The very first residue of the target, a methionine, lies in the binding site itself, alongside a helix, short stretches of strand and several loops. The target is a bacterial VapC family toxin from a type II toxin-antitoxin system, and the design is a 64-residue minibinder.

Target sequence: MSLTFDTGALIGLERRRHAIRKVFVTAIENDVPIVVPTVVIAEWWRRGAHEKERAAILRSVRVEALGVHTARLAGIAVGLVPGAGTIDAIVMASAALRGDTVYTSDLDDLARLRDRVPEFAAVQVLPA

Starting binder: DDEKAEKRFKAALGYQRNLAVIQYIYANKAKNASPEEKKKIYKEFLEARRKLAKEFRKKLEEIQ

Every structure and every change in binding described here comes from computation, with nothing measured. Mutations are always in the binder, and each variant is built on and compared with the running best, initially the starting design.

Q: What do Y15H in the binder's first helix and R49L in its second do together?

A: Predicted affinity decreases sharply. Histidine keeps tyrosine's hydrogen bond to the target's A122 backbone but loses the one to Q124. L49 rests against the target's E119 and A122, placing a nonpolar group beside an acid. Binder Q16 also loses a hydrogen bond to the target's T101. Both mutations are dropped.

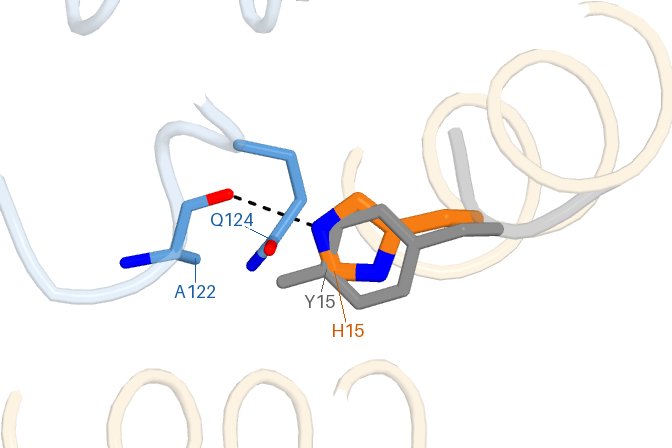
Y15H near target A122 and Q124, with the old side chain gray, the new one orange and target residues blue. The close-ups each come from a single predicted structure, whose polar contacts are dashed; only those that persist from model to model count as bonds in the text.

Q: How about L13M, R49L and L60Y?

A: This variant is expected to be a much weaker binder. Position 13, in the first helix, keeps the target's M1 but trades V32 for L3, while binder F9 loses L3. Flexible methionine may disturb this hydrophobic cluster. L49 and Y60 keep their predecessors' partners, and the start remains the running best.

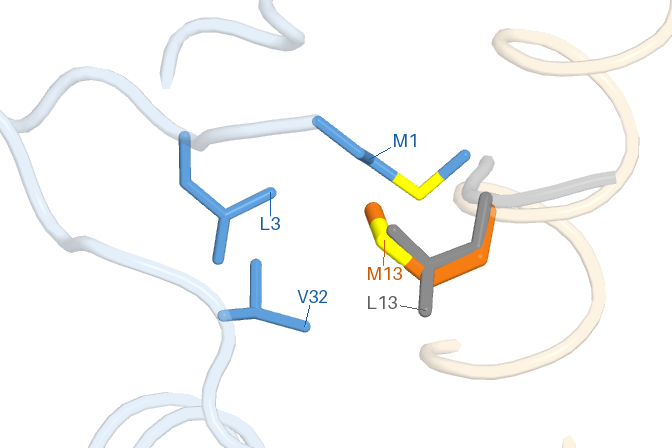
L13M with target M1, L3 and V32.

Q: What happens with E6D and Y15F, both in the first helix?

A: They are predicted to impair binding severely and are discarded. The shorter D6 still touches the target's K22 but forms no salt bridge. F15 lies against the target's A122 and Q124 without the hydroxyl needed to hydrogen-bond to them. Either loss could contribute.

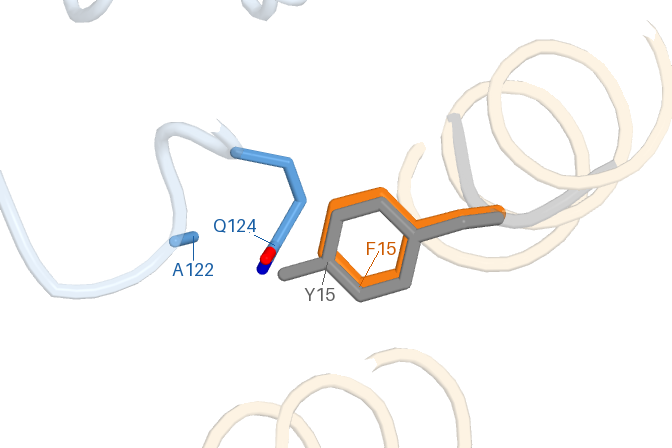
Y15F beside target A122 and Q124.

Q: And Q16N with L60R?

A: The pair is predicted to be highly damaging, with no reliable complex emerging. Binder Q16 had hydrogen-bonded to the target's T101 and the backbone of S2 and G99, a network that asparagine may be too short to span. R60 also puts a charge where leucine met the target's L126. Neither is kept.

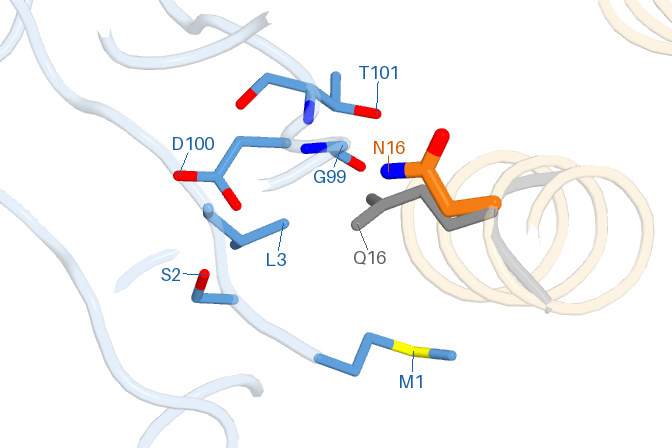
Q16N near target S2, G99 and T101, with the variant laid onto the earlier design's pose.

Q: What comes of pairing Y15H with L60Y?

A: Predicted affinity increases, and this becomes the running best. H15 merely leans on the target's Q124, and Y60 has no lasting partner. Elsewhere, binder A12 gains a backbone hydrogen bond to Q124, and binder D2 takes over from E6 in the salt bridge to the target's K22. The gain may come from this resettling. Both mutations appeared earlier alongside R49L, which casts suspicion on that leucine.

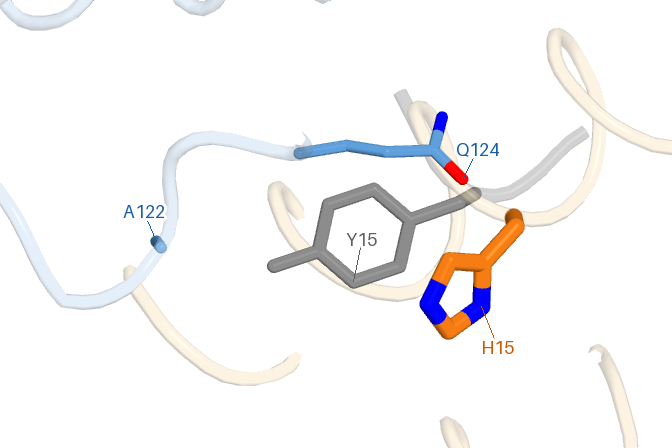
Y15H next to target A122 and Q124.

Q: How do L13I and L19V fare in the first helix?

A: Predicted affinity falls steeply, so both are set aside. I13 holds the target's M1 but loses V32, and V19 holds A122 but loses Q124. Both side chains branch close to the backbone, which probably shortens their reach and suits a helix less well.

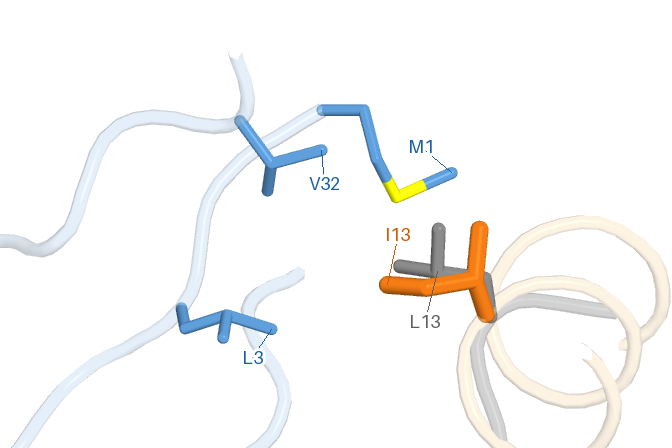
L13I among target M1, L3 and V32.

Q: What about Q16A and R49L?

A: A far weaker binder is expected, and the pose shifts. A16 touches only the target's M1, with glutamine's hydrogen bonds gone. In the running best, R49 forms a salt bridge with the target's D115 and a hydrogen bond to the A121 backbone. Leucine can do neither and just sits against A122. The running best stands.

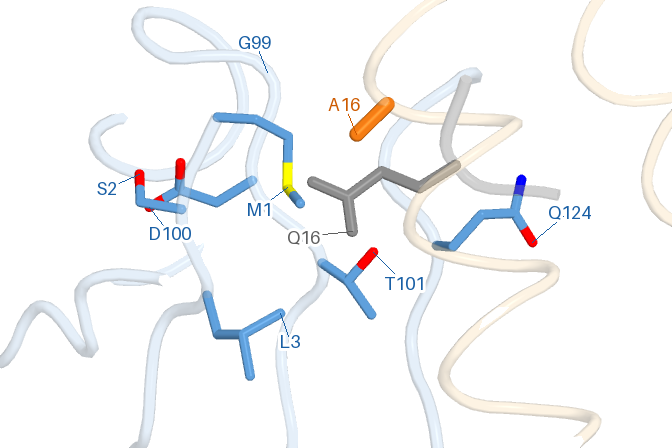
Q16A with target M1, S2, G99 and T101.

Q: What is the effect of F9T, A12M and R49W?

A: The trio is predicted to be very damaging and is not retained. No convincing pose is found, so explanations are tentative. Threonine is probably too small to replace F9 across the target's L3, V23, T26, A27 and V32. Methionine may crowd the close approach at position 12, and tryptophan lacks arginine's charge.

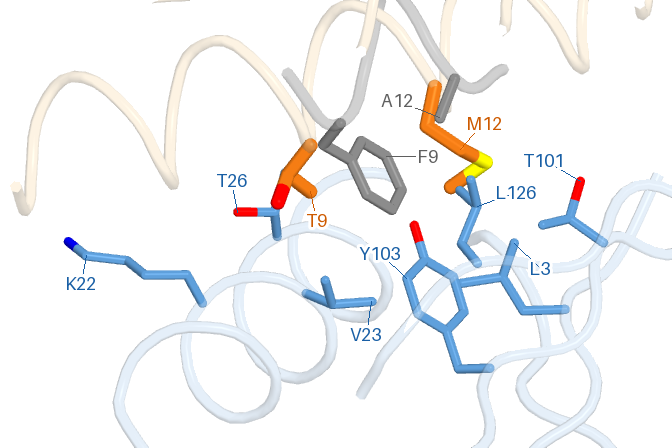
F9T and A12M near target L3, V23, T26 and T101.

Q: How does the binder respond to F9Y, A12T and Q16S?

A: Predicted affinity drops heavily, and the binder's placement becomes uncertain. Tyrosine brings a hydroxyl to a mostly nonpolar patch, threonine adds bulk near the target's strands, and serine likely falls short of glutamine's partners. All three are left behind.

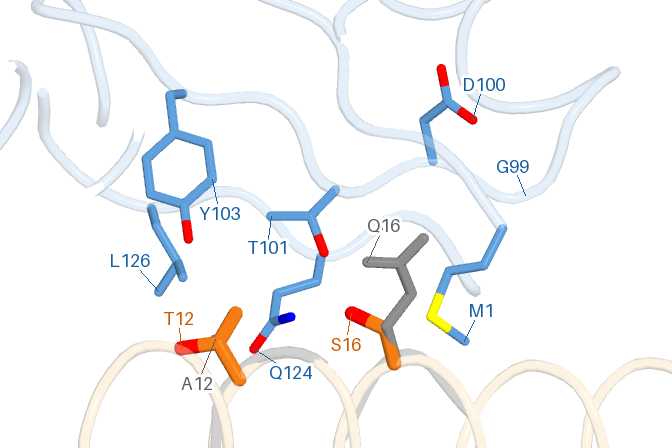
Q16S and A12T near target G99, T101 and Q124, with the variant laid onto the earlier design's pose.

Q: What do Q16E, Q23K and F45Y bring?

A: They are predicted to impair binding greatly, leaving no trustworthy pose, and none is adopted. Glutamate has glutamine's length but cannot donate its hydrogen bonds, and it would carry negative charge toward the target's D100. The other mutations add charge or polarity where binder Q23 met the target's A122 and F45, in the second helix, met A121 and A122.

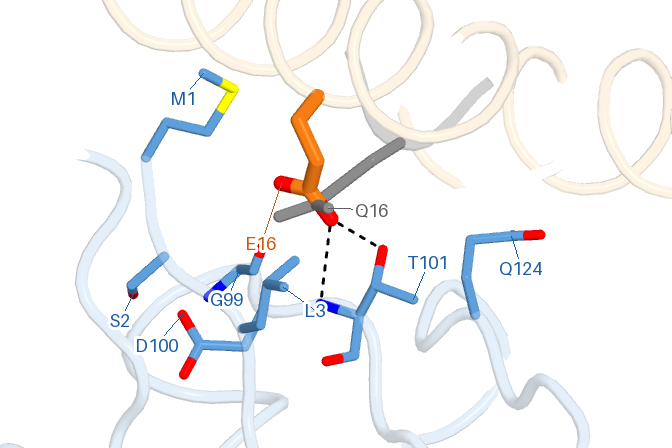
Q16E beside target S2, G99, D100 and T101.

Q: What happens with D1N and the reversion H15Y?

A: This is expected to be a weaker binder, so H15 stays. Position 1, at the binder's tip, only grazes the target's H18 either way. Tyrosine regains its hydrogen bond to the target's A122 backbone, but binder A12 loses its bond to Q124 and D2 its salt bridge to K22. The smaller ring may allow better seating, though D1N could contribute.

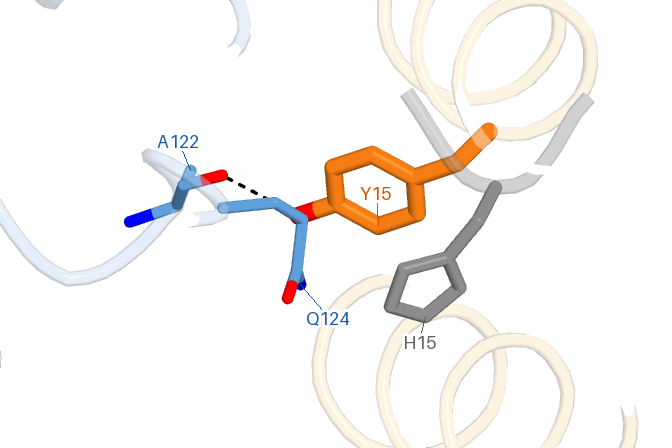
H15Y with target A122 and Q124.

Q: How do A12V and Q16L perform?

A: A large decrease in predicted affinity follows, with no dependable complex. Leucine's side chain cannot hydrogen-bond to the target's S2, G99 or T101, and valine may be too bulky where binder A12 approaches Q124. The running best is unchanged.

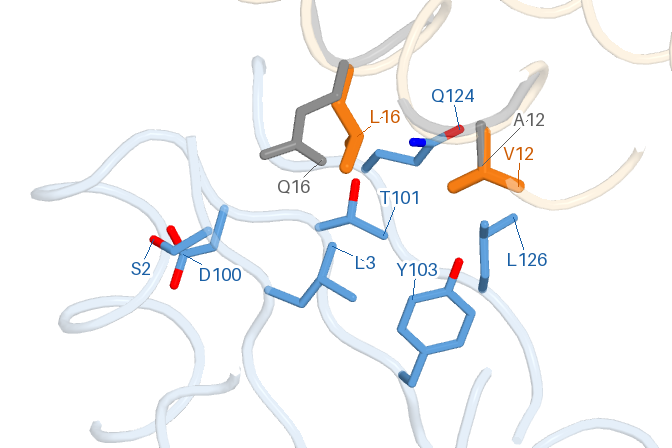
Q16L and A12V near target S2, T101 and Q124, with the variant laid onto the earlier design's pose.

Q: What about D2N, L19T and Y42F?

A: Together they are predicted to be strongly damaging and go no further. Neutral N2 turns the salt bridge with the target's K22 into a hydrogen bond, and the shorter T19 loses the target's Q124. F42, in the second helix, keeps tyrosine's contacts with the target's P118 and A121, making the first two mutations likelier causes.

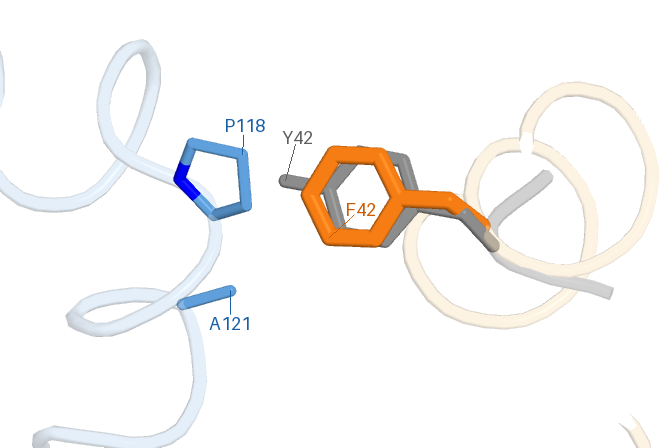
Y42F against target P118 and A121.

Q: What results from L13K with F45Y?

A: The variant is expected to bind much more weakly, and its pose cannot be established. Lysine puts a charge where leucine nestled against the target's M1 and V32. Tyrosine's hydroxyl may fit poorly beside the target's A121 and A122. Neither carries forward.

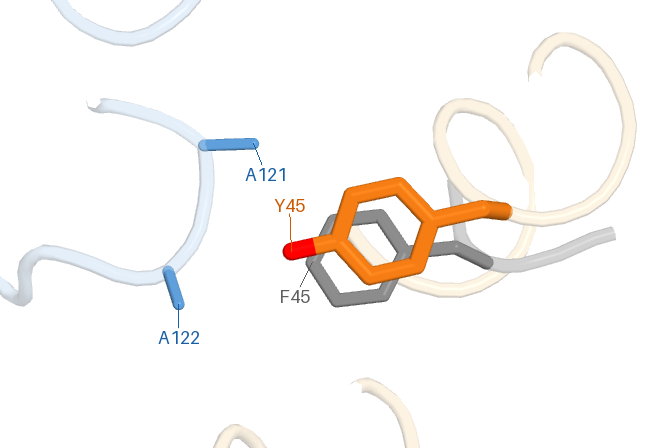
F45Y near target A121 and A122.

Q: How do D1S, K10F and A53G turn out?

A: They are predicted to be advantageous, and all three enter the running best. K10, in the first helix, only brushed the target's N30, whereas phenylalanine lies against both T26 and N30. That added surface is a plausible cause, though no variant isolates it. S1 still just skims the target's H18, and position 53, in the second helix, has no stable contact before or after.

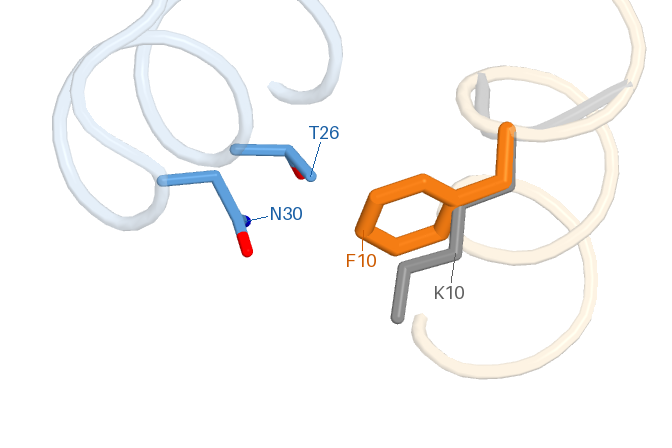
K10F alongside target T26 and N30.

Q: What do L19A and F45Y do?

A: Predicted affinity decreases greatly, and both are rejected. A19 gives up leucine's contact with the target's Q124, and Y45 loses phenylalanine's hold on A121 and A122. Binder A12 also loses its backbone bond to Q124, suggesting the interface loosens beyond the mutated positions.

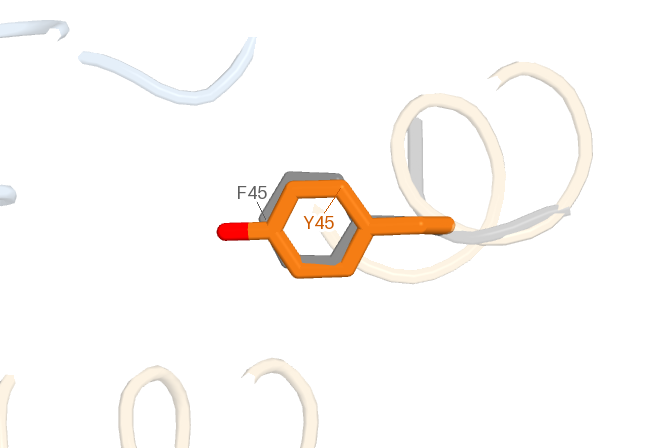
F45Y with the old binder laid onto the new pose, where no target residue is close enough to be drawn.

The overall best carries D1S, K10F, Y15H, A53G and L60Y. It is expected to be a much stronger binder than the start, and its interface is modelled with confidence.

Final binder: SDEKAEKRFFAALGHQRNLAVIQYIYANKAKNASPEEKKKIYKEFLEARRKLGKEFRKKYEEIQ

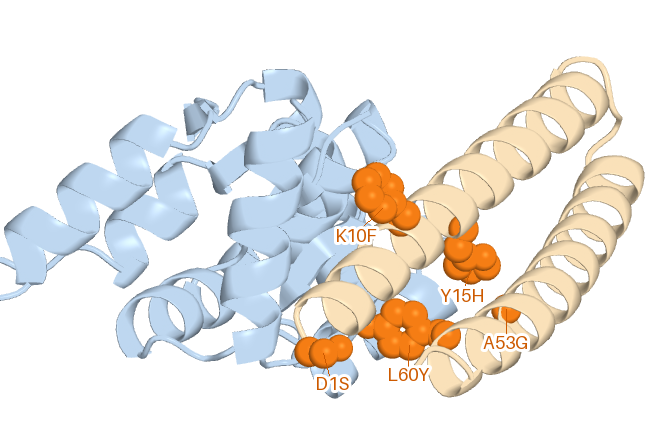
The final complex, with the target pale blue, the binder pale orange and side chains that differ from the start as orange spheres.

Because mutations always came in groups, the lessons for individual positions are inferences. The predictions favor a first helix centred on Q16, whose long, neutral amide bonds to the target's S2, G99 and T101. Around it they favor F9 and F10 against the target's helix near T26, L13 against M1 and V32, and a small A12 that lets the backbone approach Q124. H15 and L19 also rest on Q124, and an acid at binder position 2 suits the target's K22. In the second helix, they favor Y42 and F45 over the target's P118 to A122 stretch, with R49 reaching D115.

The predictions argue against replacing binder Q16 or R49, enlarging A12, shortening L19, swapping L13 for methionine, isoleucine or lysine, and adding a hydroxyl to F9 or F45.